The binder covers a surface of the target, a DUF6504 domain-containing protein from Chloroflexota, made mostly of strands and the loops beside them. It offers an exposed strand edge, several tryptophans and a scattering of charged side chains. The binder is a 91-residue minibinder with three helices.

Target sequence: MSTLSPLGLPRPVEVRLGADGEPRSLRRWRRRGAPGSLLAVRRVEEVWRVAEEWWREAPLARTYYRVLVEGGGVLTLFHDDAQPPGGGWYEQRG

Starting binder sequence: GHRIYYVSSDVMKEAREKVIEKYAKRVKGKKSLTKKDKFNIFESVLEEVLEEIAKSRESSVSPTEIEILRNLFLDYFDEAIKEIEEYLKNQ

Structure prediction before any mutation:
């Protein structure tokens, strides 16, 4: 859990998963908490896991997905693996 | 399916140790550092350490792994500084 500046914090996102458990689409939240436009995932490029005990007492467990989205952009998403697959998704700000 | 990679524990340990060492040297003898000063120093040290790791490990560390490490260190800045300063007091 980080207390750094808001500009550096990952953004919560809503992610829909395919049958294989990988992201198929995401929605960013609008200012009023309404869901934004659907952004489809064309391909997952890389999957990385982190499982460490380092600066904190609690283990750090995240799965990062580097994804190619419709429109040609590349985004980095991660799941906080302490949470169920239906929640705990973030867009890494970069 | 996709190949799943793991961020290396050895790389994370090396990064942590080098950040502690370089940060300690960079702040030695300085007084009245603000949190912003500490963050700027920490970020600079982190960039140096990650560049050294990327150079020394070449193709065995991917750019994605470096990006993940950078963001993890920055996400945990407050905890990192607390630990480093406590380490320095107990030297």

Every structure here is computed, and every verdict on binding is inferred from those structures, with nothing measured.

At the start, binder Y5 and V7 form backbone hydrogen bonds with the target strand at V47 and R49. Helix 1 meets target E52, W54 and W55, while helix 3 runs past target W48, R62, W54 and W55. Each step mutates the working design, meaning the best binder so far, and is compared with it.

Q: For the first step, does N71L+D75V+A80R make the binder stick better in the model?

A: No, predicted binding is far worse, and the starting design stays. In helix 3, N71 lies against target Q92, D75 touches target P10 and forms a salt bridge with R62, and A80 rests on target W55. The variant cannot be placed reliably, so its contacts are unknown. Valine cannot make that salt bridge, which may matter, but any of the mutations could be responsible.

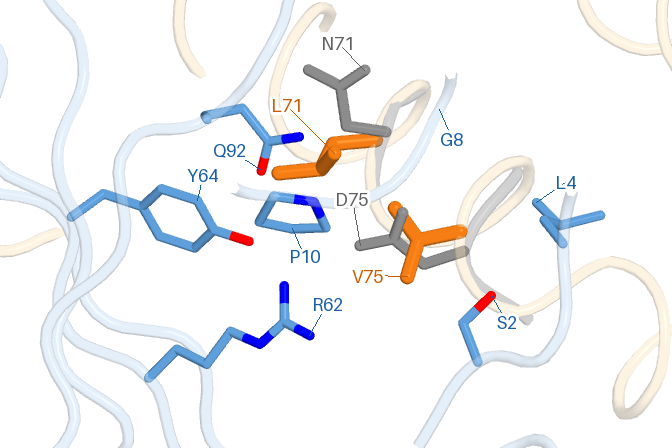
D75V and N71L overlaid on the starting pose near target P10, R62 and Q92, with old side chains gray, new ones orange and target residues blue. Throughout, dashed lines are the polar contacts of just the one model drawn; a bond that most other predictions lack is treated as absent in the text.

Q: Does F73W leave predicted binding unchanged?

A: No, it goes down, and the mutation is dropped. Either ring at this helix 3 position lies against target W54 and W55. With tryptophan, however, binder R16 shifts from target W55 to W54, and binder L72 loses target V50 and R62. The larger ring probably disturbs its neighbors without finding a new partner.

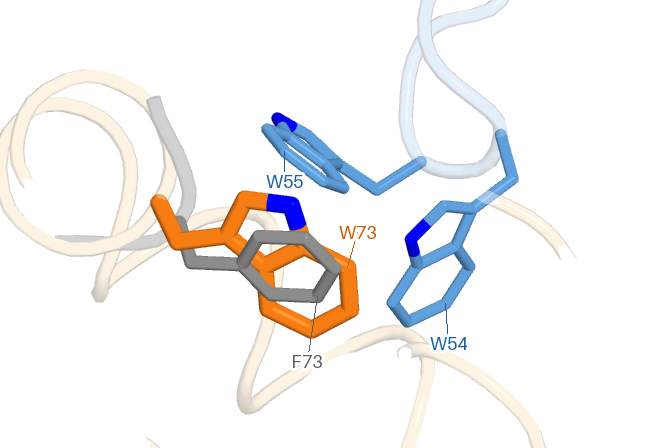
F73W beside target W54 and W55.

Q: Assume I4E+Y5R+E58D is introduced. Is binding predicted to drop?

A: No, it is predicted to stay about level, so the working design stands. In the N-terminal segment, E4 keeps isoleucine's contacts with target V47 and R49 and adds a salt bridge to R49. R5 preserves tyrosine's backbone bonds and its contact with target W48. Loop position 58 has no lasting contact either way. An added salt bridge evidently need not bring a net gain.

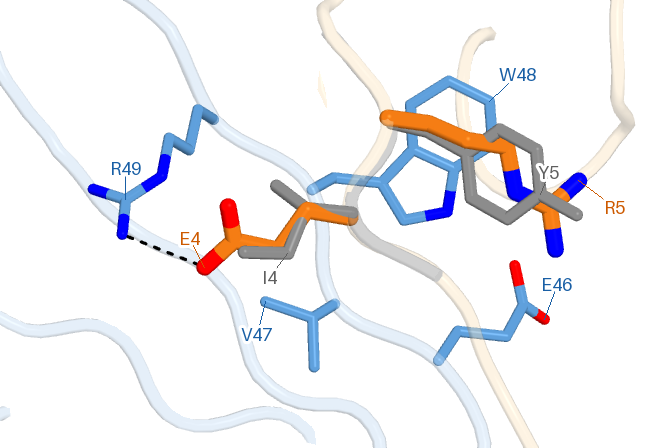
Y5R and I4E along target E46, V47, W48 and R49.

Q: Is Y5R+R16K+K36E a stronger predicted binder than the working design?

A: Yes, stronger, and all three mutations are carried forward. R5 again makes the same contacts as tyrosine. In helix 1, K16 retains arginine's contact with target W55 and adds a hydrogen bond to the backbone of W54. Position 36, in helix 2, has no steady partner before or after. Binder E83 also gains a hydrogen bond to the backbone of target R56. The new bonds may help anchor the binder around the tryptophans, but no single mutation can take the credit.

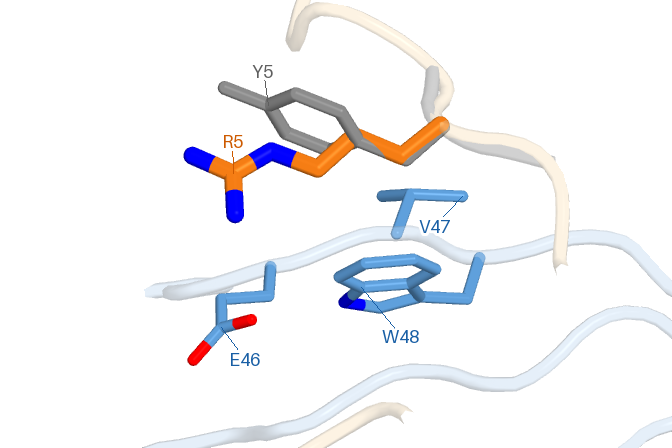
Y5R near target E46, V47 and W48.

Q: Would you expect M12V to improve the binder's hold?

A: No, predicted binding stays roughly where it is, and methionine remains. From helix 1, M12 reaches target V50, E52 and W54. The shorter valine keeps E52 and W54 but misses V50, suggesting that this extra reach contributes little.

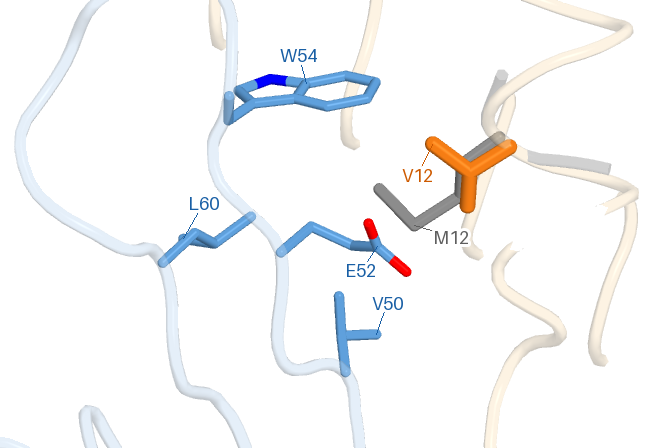
M12V among target V50, E52, W54 and L60.

Q: Does modelled binding stay the same with D75E?

A: No, it goes up, and E75 joins the working design. Like aspartate, glutamate forms a salt bridge with target R62 and touches P10, but it also reaches target L9. Binder L72 meanwhile loses its contact with R62. The extra methylene plausibly lets the side chain lie along the target's nonpolar loop residues while keeping its charge paired.

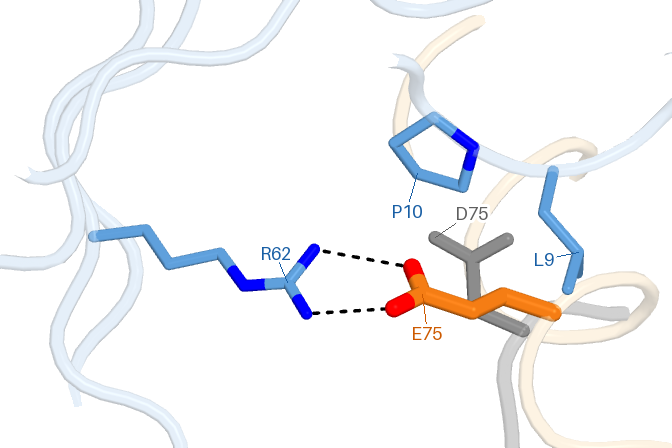
D75E with target L9, P10 and R62.

Q: Suppose we introduce L72W. Is binding predicted to fall?

A: Yes, it is predicted to fall sharply, so leucine stays. L72, in helix 3, sits against target W54 and L60. Tryptophan keeps both and adds target V50 and E52, but binder M12 loses target V50, I20 loses W55, and Y76 loses W54. The bulky ring seems to win its contacts by displacing the surrounding side chains.

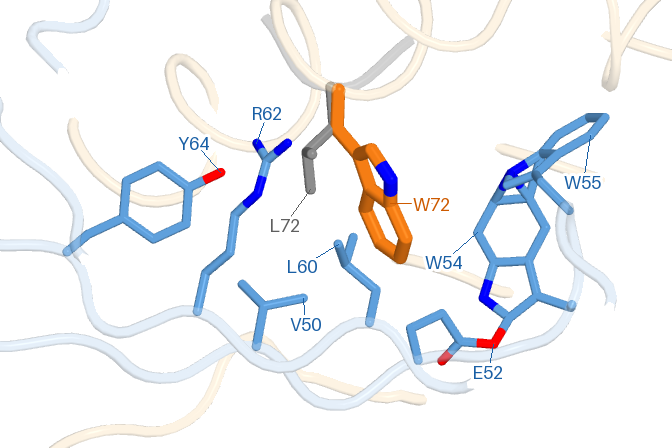
L72W amid target V50, E52, W54 and L60.

Q: Is the A80Y variant predicted to bind more strongly than the working design?

A: No, it is about equivalent and is not kept. Alanine touches target W55, and tyrosine extends to W54 as well. In exchange, binder K16 and I20 lose W55, and binder S9 loses its hydrogen bond to target E52. The gains and losses may cancel.

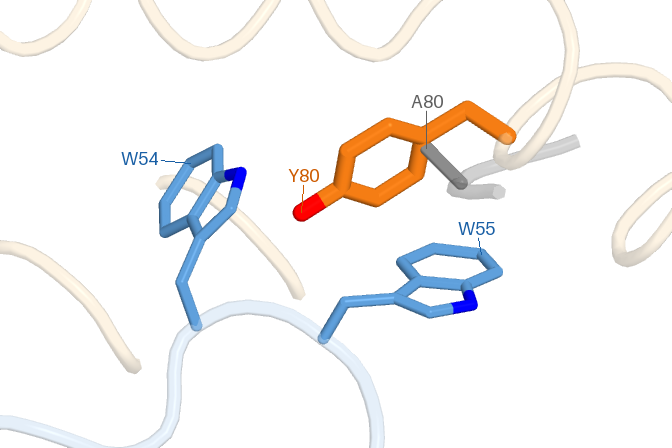
A80Y beside target W54 and W55.

Q: What is your view of L72F: does it improve predicted binding?

A: No, it makes it far worse, and L72 is retained. Phenylalanine keeps leucine's partners, target W54 and L60, and adds R62. Yet binder M12 loses target V50, Y76 loses L60, and the bond from binder S9 to target E52 disappears. Together with tryptophan, this suggests that the site is poorly shaped for an aromatic ring, however well it suits a hydrophobic side chain.

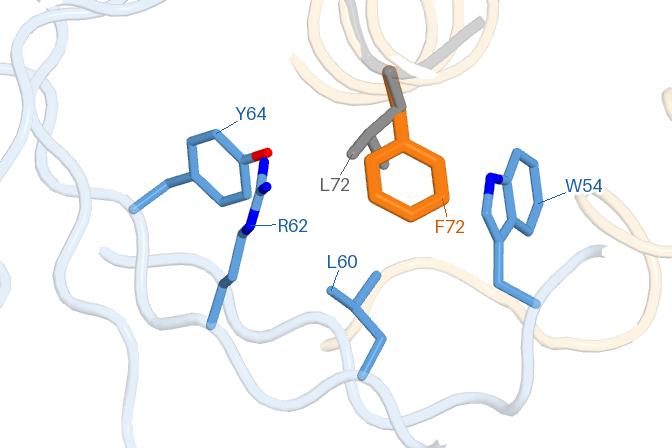
L72F with target W54, L60, R62 and Y64.

Q: Does F39I+I68V+E75F leave computed binding as it is?

A: No, it goes down steeply, and the set is discarded. In helix 2, I39 touches target L7 in place of phenylalanine's M1 and L4. In helix 3, V68 keeps target Y64 but loses W48. F75 lies against target P10 and R62, giving up L9 and the salt bridge. Binder E67 and N71 gain hydrogen bonds to target T76 and Q92, apparently too little to compensate. The lost charge pair and thinner packing are both plausible causes.

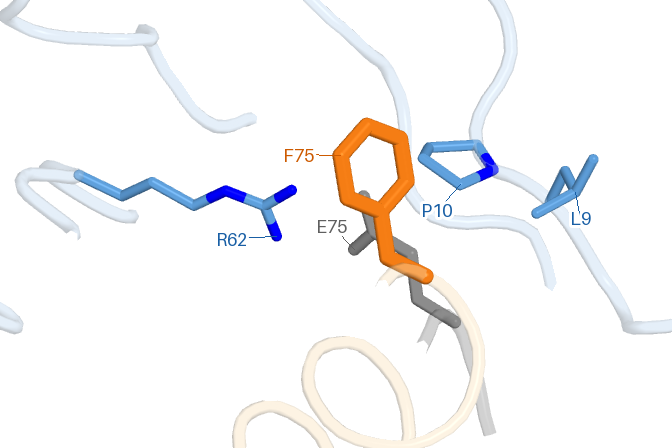
E75F near target L9, P10 and R62.

Q: Assume V7P+L72V+E79L is introduced. Is a drop in binding predicted?

A: Yes, a large one, so none is adopted. V7 bonds to the backbone of target R49 and touches V50, whereas P7 holds no steady contact. V72 still meets target W54 and L60. In helix 3, L79 only grazes target W55 and A58, where glutamate rests against W55. Proline lacks the backbone NH used in strand pairing, making it a natural suspect, though this step does not isolate it.

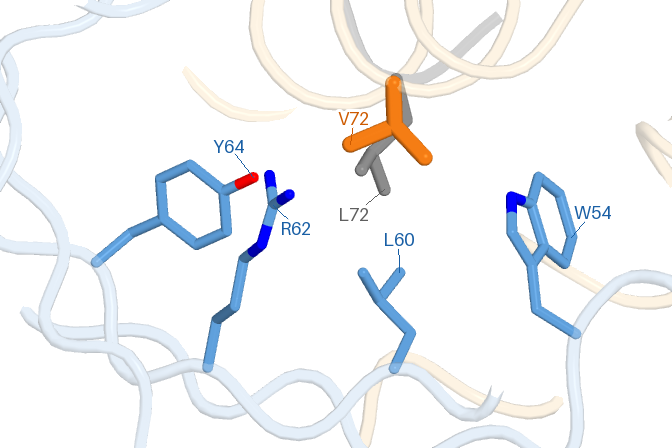
L72V with target W54, L60, R62 and Y64.

Q: Is K16R a stronger binder than the working design in the model?

A: No, the two are about equal, and lysine stays. Restoring arginine keeps the contact with target W55 but removes both the packing and the backbone bond at W54. Binder E86 also loses a salt bridge to target R56. Lysine's hydrogen bond therefore looks dispensable here, which cautions against crediting it for the gain from Y5R+R16K+K36E.

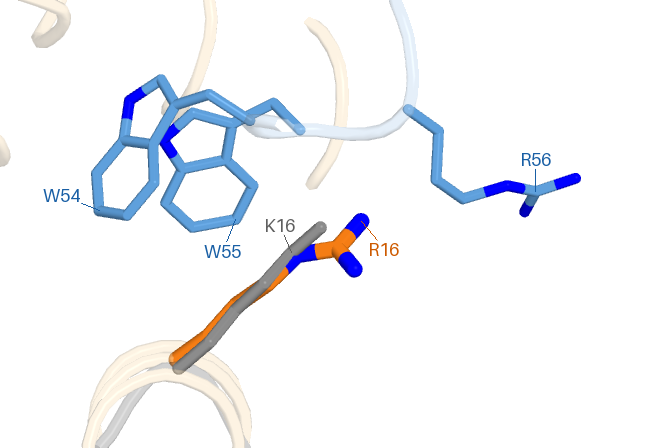
K16R near target W54, W55 and R56.

Q: Would F39Y+E75D+A80Q be expected to make the binder stick better?

A: No, predicted binding is worse, and the working design is unchanged. Y39 keeps target L4 but loses M1. D75 retains the salt bridge to target R62 but no longer reaches L9, and Q80 makes only faint contact with target W55. Binder L72 and F73 both lose target W54, while binder M12 and L72 gain W55. The decline fits the earlier preference for glutamate at 75, although the other mutations may contribute.

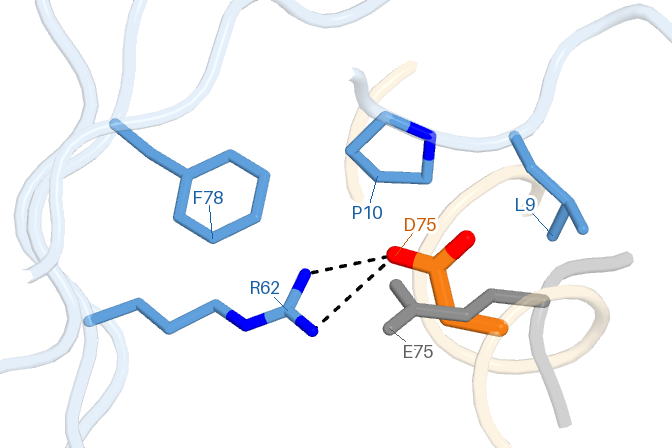
E75D with target L9, P10 and R62.

Q: Is predicted binding unaffected by R5F+E67D+I68A?

A: No, it goes far down, and these mutations are left behind. F5 keeps arginine's backbone bonds and contact with target W48, and adds target E46. In helix 3, D67 loses glutamate's slight contacts with target T76, Q92 and G94. A68 loses target Y64 and hardly reaches W48, which binder S62 and E65 also release. Stripping the cover from W48 is a likely cause, though I68A is not tested alone.

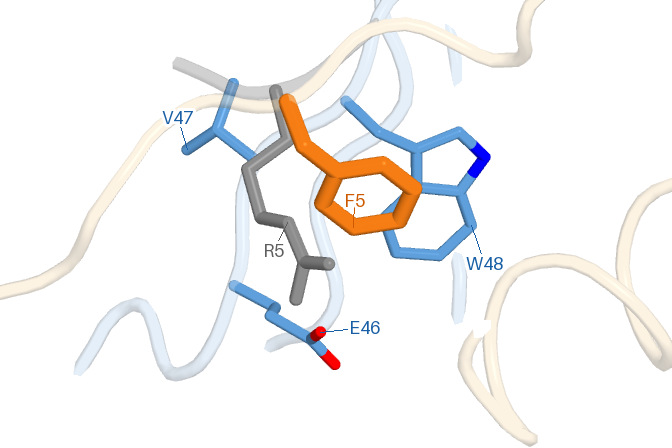
R5F beside target E46, V47 and W48.

Q: Suppose the binder receives K35E+Y76F+F77M. Is binding predicted to weaken?

A: No, it is predicted to hold about level, and the set is not adopted. In helix 2, E35 loses lysine's contact with target L4, as does binder F39. In helix 3, F76 keeps tyrosine's contacts with target W54, W55 and L60, but loses A58 and the hydrogen bond to R62. M77 brushes target P6, where phenylalanine has no steady partner. The ring at 76 seems to matter more than its hydroxyl.

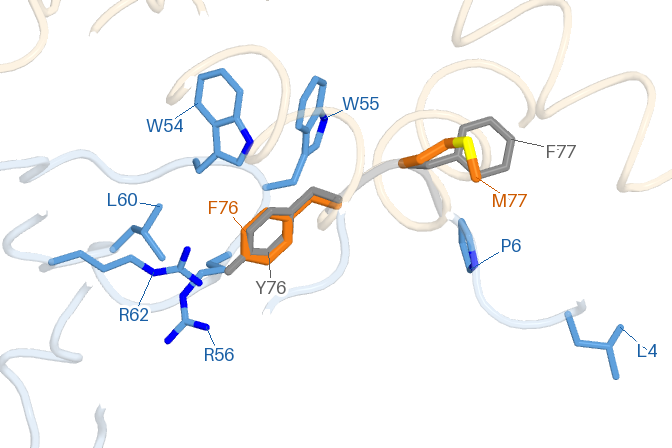
Y76F and F77M near target P6, W54, W55, L60 and R62.

Q: Is R5E+F73A+E79R predicted to outdo the working design?

A: No, it is roughly equivalent, so nothing changes. Despite the reversed charge, E5 keeps the backbone bonds and the contact with target W48. A73 keeps target W54 but loses W55, and R79 trades W55 for a hydrogen bond to the backbone of target E57. Binder L69 and I84 now reach target W54 and W55, respectively, perhaps making up for the missing ring.

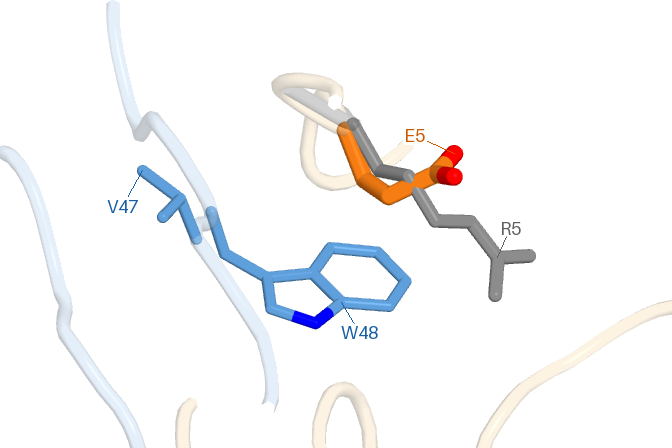
R5E next to target V47 and W48.

Q: Do you expect A80M to strengthen binding?

A: No, predicted binding stays about where it is, and alanine remains. Methionine touches target W55 just as alanine does, while binder I20 loses W55, M12 loses target V50, and E75 loses target L9. As with tyrosine, extra bulk here appears to be tolerated without helping.

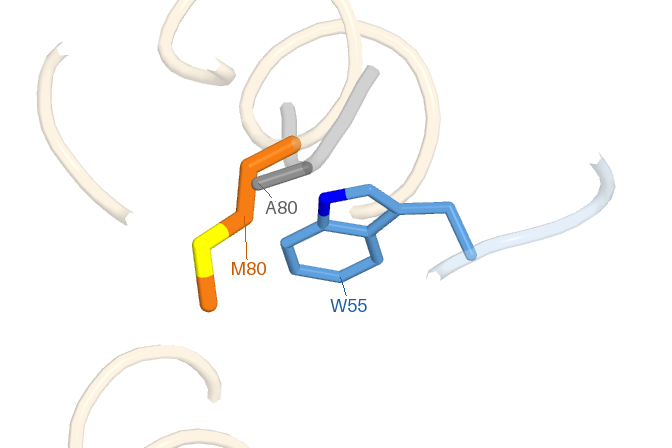
A80M against target W55.

The best design overall is the starting binder with Y5R+R16K+K36E+D75E. It has a confidently modelled interface and is predicted to bind far better than the start.

Final binder sequence: GHRIRYVSSDVMKEAKEKVIEKYAKRVKGKKSLTKEDKFNIFESVLEEVLEEIAKSRESSVSPTEIEILRNLFLEYFDEAIKEIEEYLKNQ

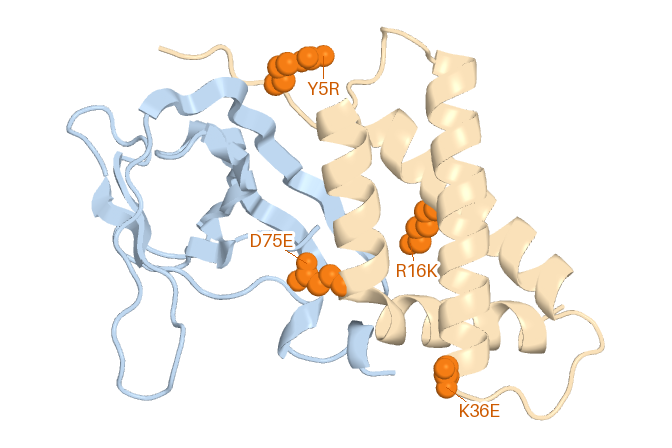
The final complex, with the target pale blue, the binder pale orange and the side chains at 5, 16, 36 and 75 as orange spheres.

The predictions favor a binder that pairs with the target strand at V47 and R49 through the backbone of its positions 5 and 7. Position 5 accepts varied side chains, while proline at 7 is best avoided. Isoleucine at binder 68 covers target W48 and Y64, and both variants that shrink it fare badly, though each carries other mutations.

Around target W54, W55 and L60, the models favor hydrophobic side chains that fit together: leucine at binder 72, phenylalanine over tryptophan at 73, and tyrosine or phenylalanine at 76. Aromatic rings at 72 are the clearest thing to avoid, and enlarging 80 brings no predicted gain. At binder 75, the predictions favor glutamate, which pairs with target R62 and is long enough to lie against L9 and P10.